# Mutational analysis of a nanobody directed at ribosomal protein uL24

The target was bacterial large ribosomal subunit protein uL24.

Target sequence: MYKRVKIRKGDTVKVIAGGNKGKTGTVMQVLRKDDRVLVENVNMVTKHVKPSPANPQGGIEKKEAPIHISNVMVVDASGNATRIGRRRGDDGKLVRYSKKSDQSLN

Starting nanobody, numbered sequentially along the chain: QVQLVESGGGLVQAGGSLRLSCAASGITSDDFSLAWYRQDPGKQRALVARIFPGGYIKYDDSVKGRFTISRDNAKNTVHLQMNSLKPEDTAVYYCNAFDHTPFRDYWGQGTQVTVSS

The predicted pose of the binder on its target:
Amino acid sequence: MYKRVKIRKGDTVKVIAGGNKGKTGTVMQVLRKDDRVLVENVNMVTKHVKPSPANPQGGIEKKEAPIHISNVMVVDASGNATRIGRRRGDDGKLVRYSKKSDQSLN
Amino acid sequence: QVQLVESGGGLVQAGGSLRLSCAASGITSDDFSLAWYRQDPGKQRALVARIFPGGYIKYDDSVKGRFTISRDNAKNTVHLQMNSLKPEDTAVYYCNAFDHTPFRDYWGQGTQVTVSS
Repeated sequence: MYKRVKIRKGDTVKVIAGGNKGKTGTVMQVLRKDDRVLVENVNMVTKHVKPSPANPQGGIEKKEAPIHISNVMVVDASGNATRIGRRRGDDGKLVRYSKKSDQSLN
Repeated sequence: QVQLVESGGGLVQAGGSLRLSCAASGITSDDFSLAWYRQDPGKQRALVARIFPGGYIKYDDSVKGRFTISRDNAKNTVHLQMNSLKPEDTAVYYCNAFDHTPFRDYWGQGTQVTVSS
């Protein structure tokens, strides 16, 4: 049984590995097919646009590239990078919680 | 074939409003984001706002509180409501669709917005 991606749009995450280690940002999109996320202003890559008749200026654009979910951790309301659990809330629906602080994450 | 068609540009007095619309066709992925960029003469295109499939929105700081981006996922249409327009908002506005795999942009032809003093 595959584990489902627990990270959601709007979560704050901290990068825990690779060249972006230590950076934090808000999840803009979860790419579930690839187990990756887009994190605002994190993992910026440069896309070069050569000048052309339709765009004589050309230019340089920076965009967030995807980060694999194994390289990030959710940051809870107390500011702790944490693993996520799931439990039944008072309404009977599953809610995510910080395993570090036991706080709910939604 | 991906096609993006902008509408809603024009001339407006400072303090006024415009609503830009863009119809996107030929996009077969559910993972693309939609955006508005603008370009002043002699400058590079700059992001104005981007809306992601799940509804996350990114704005340039200069337009926060004045511009609102929205999308209709069923119609693949993106809108930019531009309020409290300033002369410095004068630019060609371009619709953009961006696919993170294979990391590709698609562009419309642009619509002119002119804000007079």

Every structure and binding outcome described here was predicted by computation, and none was measured.

## 1. F52Y

The first design carried F52Y in CDR2 and was predicted to bind far worse than the starting nanobody, which remained the parent. Binder Phe52 had rested against target Met28, Gln29 and Leu38, a largely nonpolar strand surface. The tyrosine variant could not be placed reliably on the target. One possible reason is that this patch poorly accommodates an added hydroxyl, which needs both room and a hydrogen-bond partner.

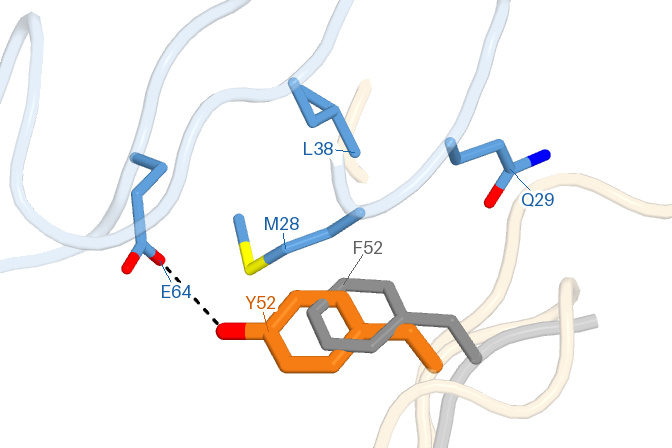
F52Y beside target Met28, Gln29, Leu38 and Glu64, with the old side chain in gray, the new one in orange and target residues in blue. Only one of the repeated predictions is pictured each time, with dashes for its possible hydrogen bonds; the discussion ignores those that don't recur across predictions.

## 2. R50E and G55D

Two acidic CDR2 mutations, R50E and G55D, were together predicted to destabilize the complex severely. In the parent, binder Arg50 lay near the like-charged target Lys63, while binder Gly55 only grazed target Lys9. Acids might have been expected to suit both lysines, yet no dependable binding mode emerged, and the parent's contacts did not explain the loss.

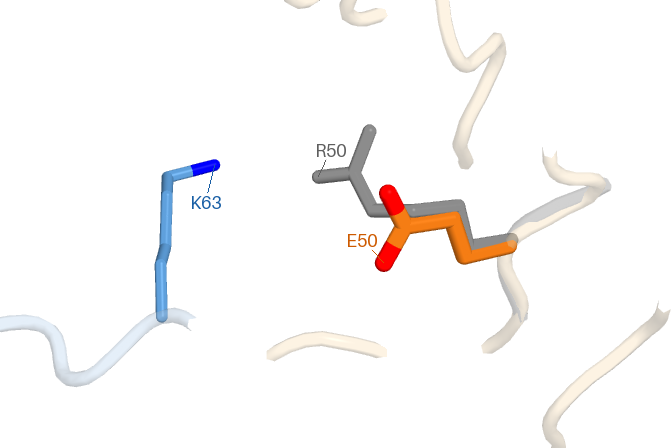
R50E near target Lys63, with the variant superimposed on the parent's pose.

## 3. Y56F and F98I

Predicted affinity decreased when Y56F in CDR2 was combined with F98I in CDR3. Binder Tyr56 had contacted target Lys9, Thr26, Met28 and Glu40, hydrogen bonding to the last, and binder Phe98 had lain against target Lys63. The design removed a hydroxyl at one site and an aromatic ring at the other. Its placement was uncertain, and the two effects could not be separated.

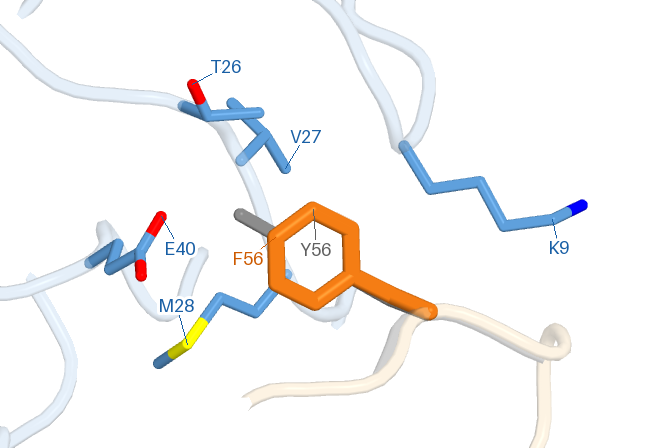
Y56F among target Lys9, Thr26, Met28 and Glu40.

## 4. H100W and T101V

With H100W and T101V in CDR3, the nanobody outperformed its parent in silico, and both mutations were carried forward. Binder His100 had contacted only target Leu38, whereas Trp100 also reached Leu31 and Pro66. Binder Val101, like the threonine before it, merely brushed target Asp34. Elsewhere, binder Arg45 gained contact with target Asn55, and binder Phe98 with target Lys47. Broader coverage of a hydrophobic patch by the indole was a plausible explanation, although the tryptophan was not tested alone.

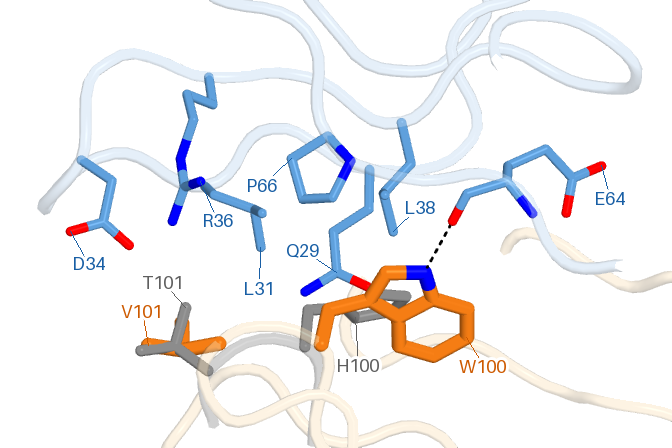
H100W and T101V with target Leu31, Asp34, Leu38 and Pro66.

## 5. Y56R and F103L

Pairing Y56R with F103L made predicted binding much weaker than that of the new parent. Arginine replaced the binder ring that lay across target Lys9, Thr26, Met28 and Glu40, bringing a positive charge near the lysine as well as the glutamate. In CDR3, leucine replaced a ring that had touched target Val45, Lys47 and Lys63. Lost aromatic packing may have mattered, but there was no trustworthy pose to confirm it.

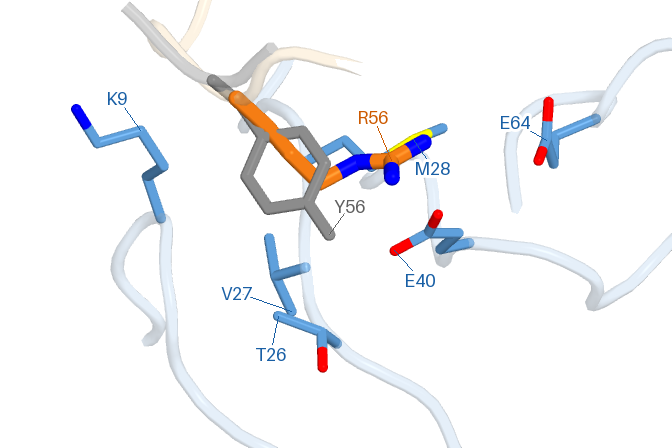
Y56R overlaid on the parent's pose, near target Lys9, Thr26, Met28 and Glu40.

## 6. Y56R and D105Y

The design combining Y56R with D105Y underperformed the parent by a wide margin in silico and adopted no well-defined orientation. Besides replacing binder Tyr56, it removed the CDR3 carboxylate that formed a salt bridge with target Lys47. The recurrence of Y56R in two heavy losses cast suspicion on the arginine, although either accompanying mutation could also have been harmful.

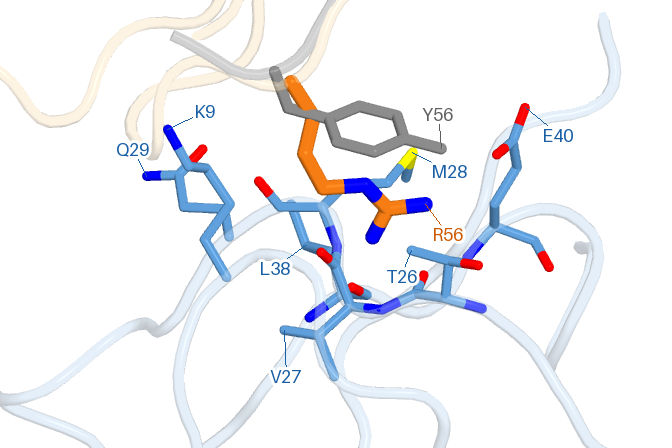
Y56R mapped onto the parent's pose, with target Lys9, Met28, Gln29, Leu38 and Glu40.

## 7. R50Y

R50Y alone was predicted to destabilize the complex greatly. Binder Tyr50 removed the positive charge near target Lys63 and made contact with target Met28, both apparently favorable changes. However, binder Tyr37 lost its packing against target Glu61, and binder Pro53 its packing against target Gln29. A new salt bridge from binder Lys58 to target Glu40 did not make up the difference. The bulky ring may have disturbed the seating of the surrounding interface.

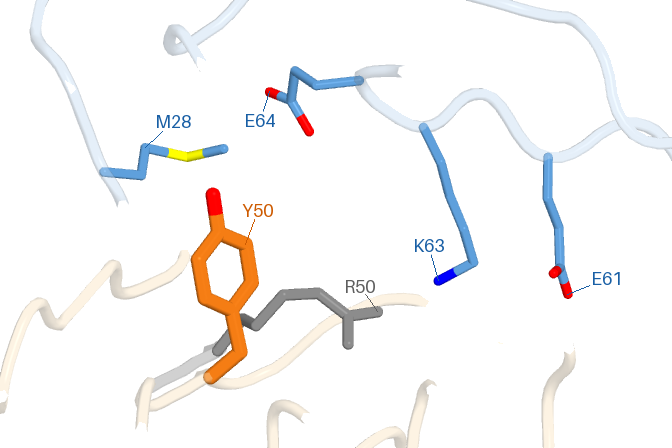
R50Y with target Met28, Glu61, Lys63 and Glu64.

## 8. F52Y and Y56Q

Predicted affinity decreased sharply with F52Y and Y56Q, and the position of the nanobody was left unresolved. Binder Phe52 and Tyr56 had both leaned on target Met28, so this design altered two rings around the same nonpolar side chain. F52Y had already been damaging alone in the starting nanobody and might have sufficed here, leaving the effect of glutamine unknown.

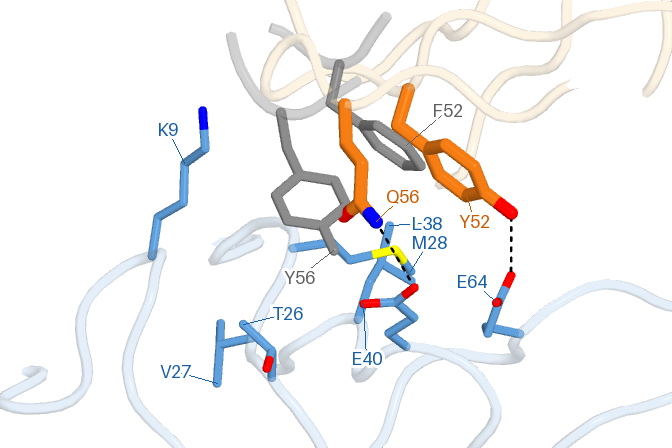
Y56Q and F52Y around target Lys9, Met28, Leu38 and Glu40.

## 9. S29D and K58R

The design bearing S29D in CDR1 and K58R in CDR2 was predicted to bind better and became the parent. Binder Lys58 had formed a salt bridge with target Glu64. Arg58 bridged both Glu40 and Glu64 of the target while staying against Met28, as suits a broad guanidinium group. Binder residue 29 had no consistent contact before or after, which pointed toward the arginine without isolating it. Binder Arg45 also gained a hydrogen bond to the backbone of target Ala54.

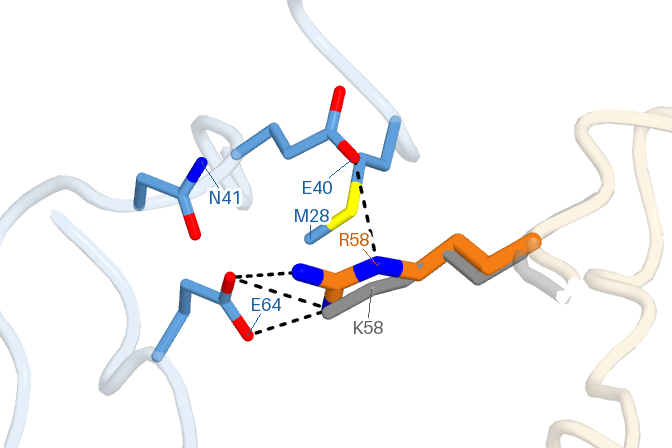
K58R beside target Met28, Glu40, Asn41 and Glu64.

## 10. D31L and V101D

Introducing D31L and V101D left predicted binding far weaker. Binder Leu31 removed a negative charge near target Asp34 and made a backbone hydrogen bond to target Gln29. Binder Asp101, however, lost the contact that valine had made with that same aspartate, possibly through charge repulsion. Packing of binder Phe52 on target Leu38 and of binder Phe98 on target Lys47 also disappeared. Either mutation could have contributed.

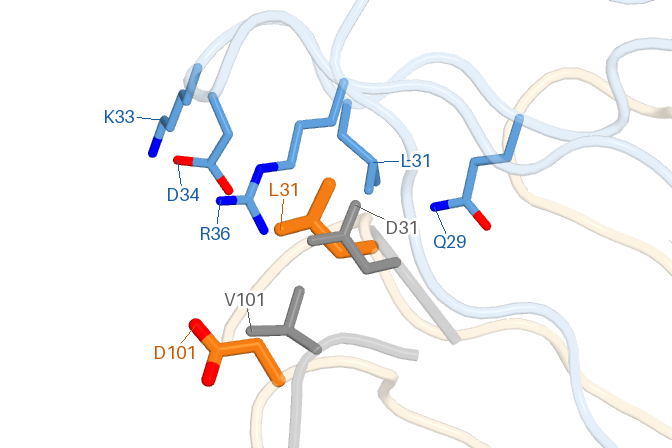
D31L and V101D near target Gln29, Leu31, Lys33, Asp34 and Arg36.

## 11. Y56A and F103L

Y56A together with F103L was predicted to bind much worse than the parent, and yielded no credible arrangement of the complex. Alanine removed the binder ring covering target Met28 and its neighbors. Leucine reduced a side chain that by now spanned target Val45, Lys47, Lys63, Glu64 and Ala65. Both mutations probably sacrificed packing surface, in unknown proportions.

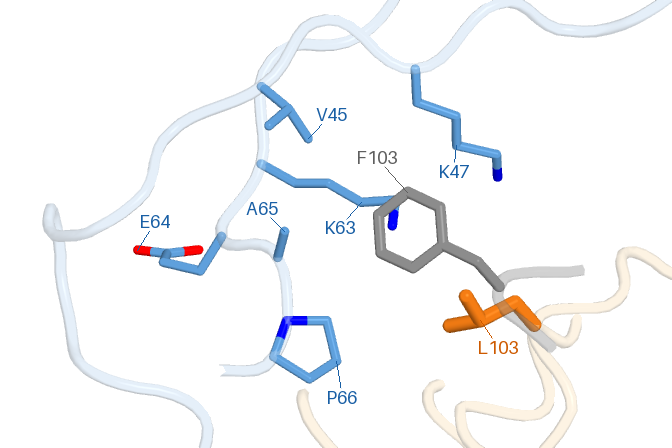
F103L among target Val45, Lys47, Lys63, Glu64, Ala65 and Pro66.

## 12. R58K and F103M

The reversion R58K, combined with F103M, left predicted affinity essentially unchanged, and the parent was retained. Binder Lys58 kept the salt bridge to target Glu64 but not that to Glu40, while binder Met103 touched only target Val45 and Ala65. A new salt bridge between binder Asp29 and target Lys33 may have offset these losses. In this setting, position 103 did not require an aromatic ring.

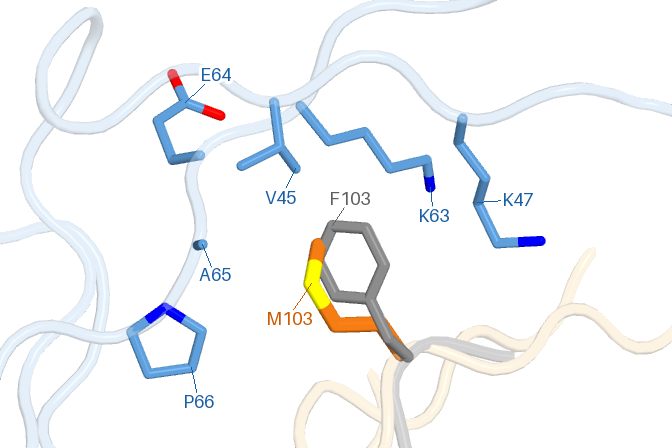
F103M with target Val45, Lys47, Lys63 and Ala65.

## 13. G55D

Tested alone, G55D performed on a par with the parent in silico and was not adopted. Binder Gly55 had made only glancing contact with target Lys9, and aspartate found no lasting partner. This tolerance suggested that R50E had caused the loss in design 2, although the two designs had different parents.

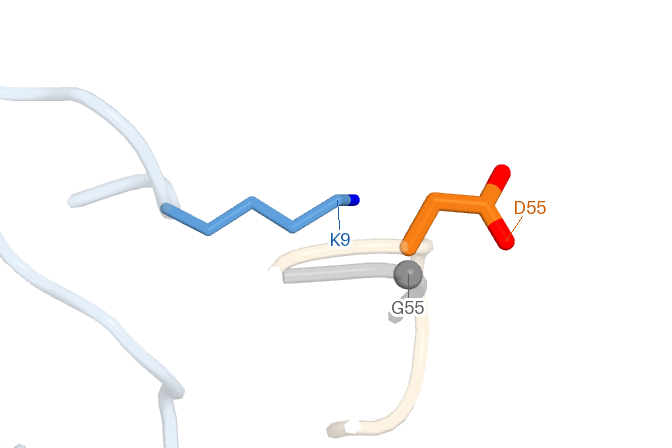
G55D near target Lys9.

## 14. F52H and W100Y

F52H and W100Y were jointly predicted to destabilize the complex. Binder His52 stayed against target Met28 and hydrogen bonded to Gln29, but no longer reached Leu38. Binder Tyr100 retained target Leu31 and Leu38 while losing Lys63. Binder Arg58 also lost its contacts with target Met28 and Glu40. New polar interactions, including a salt bridge from binder Arg50 to target Glu61, apparently did not replace the packing of the larger rings.

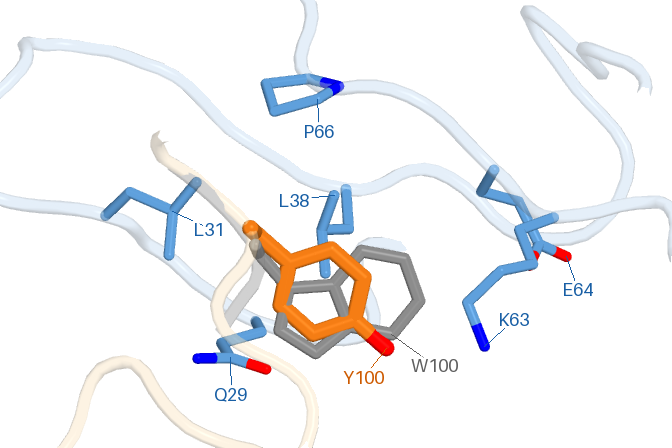
W100Y beside target Leu31, Leu38, Lys63 and Pro66.

## 15. V101K

Predicted binding was about as strong with V101K as without it, so the parent kept valine. Binder Lys101 formed a salt bridge with target Asp34, but binder Phe52 and Trp100 both lost contact with target Leu38. The charge pair, along with other contacts gained, may simply have balanced the lost hydrophobic packing.

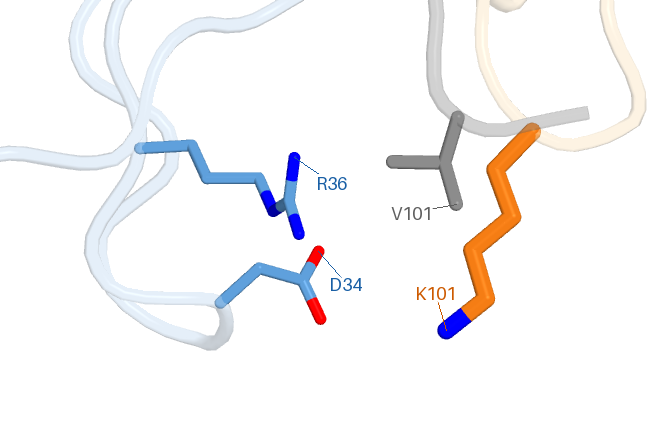
V101K with target Asp34 and Arg36.

## 16. G54S

With the single CDR2 mutation G54S, predicted affinity increased, and this design became the parent. Binder Gly54 had offered only a backbone hydrogen bond to target Lys9. Serine preserved that bond, packed against the lysine, and added hydrogen bonds to target Gln29 and the backbone of target Met28. Its small hydroxyl side chain appeared to satisfy nearby polar groups without displacing other contacts.

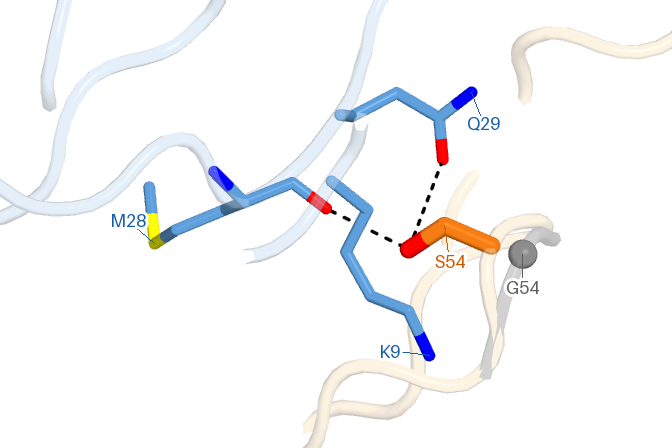
G54S among target Lys9, Met28 and Gln29.

## 17. P53G and Y56F

Combining P53G with Y56F made no appreciable difference to predicted affinity, and neither mutation was kept. Binder Gly53 exchanged proline's packing on target Gln29 for a backbone hydrogen bond. Binder Phe56 lost the hydrogen bond to target Glu40 but remained against target Lys9 and Met28. The hydroxyl was thus dispensable here, suggesting that the loss in design 3 arose from F98I or from its different background.

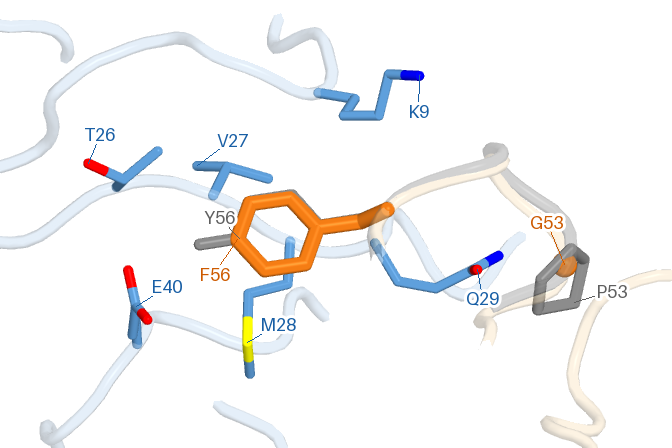
Y56F and P53G with target Lys9, Met28, Gln29 and Glu40.

## The best design and the preferences of uL24

Design 16 was the best overall. It carried S29D, G54S, K58R, H100W and T101V, had a confidently modelled interface, and was predicted to bind far better than the starting nanobody.

Final sequence: QVQLVESGGGLVQAGGSLRLSCAASGITDDDFSLAWYRQDPGKQRALVARIFPSGYIRYDDSVKGRFTISRDNAKNTVHLQMNSLKPEDTAVYYCNAFDWVPFRDYWGQGTQVTVSS

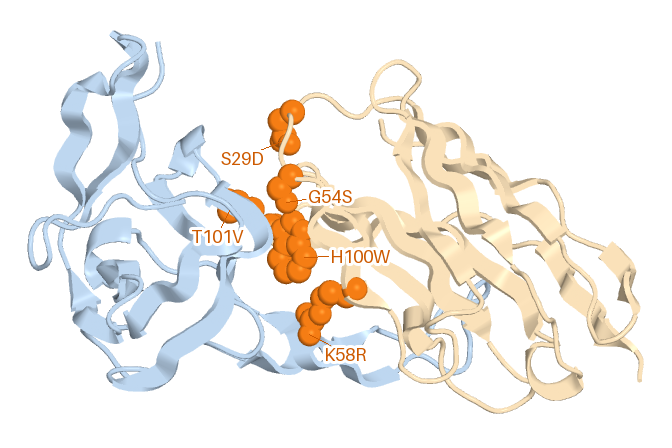
The whole final complex, with the target in pale blue, the binder in pale orange and side chains that differ from the start as orange spheres.

The predictions favored aromatic coverage of the target's hydrophobic strand surface: binder Phe52 on target Met28 and Leu38, a ring at binder position 56 on target Lys9 and Met28, and binder Trp100 on target Leu31 and Leu38. Binder Phe98 and Phe103 lay against target Lys47 and Lys63, with methionine tolerated at 103 alongside R58K.

Around this core, the models favored a small hydrogen-bonding serine at binder position 54 and a basic residue at 58 facing target Glu40 and Glu64. Binder Asp29 and Asp105 paired with target Lys33 and Lys47, respectively. Framework Tyr37, Gln44 and Arg45 supplied further hydrogen bonds but were never mutated.

The predictions argued against tyrosine at binder position 52 and against replacing Arg50, despite its proximity to a target lysine. On the less direct evidence of paired mutations, they also disfavored nonaromatic residues at 56, isoleucine at 98, leucine at 103 and an acid at 101. Adding a complementary charge at 55 or 101 brought no predicted benefit.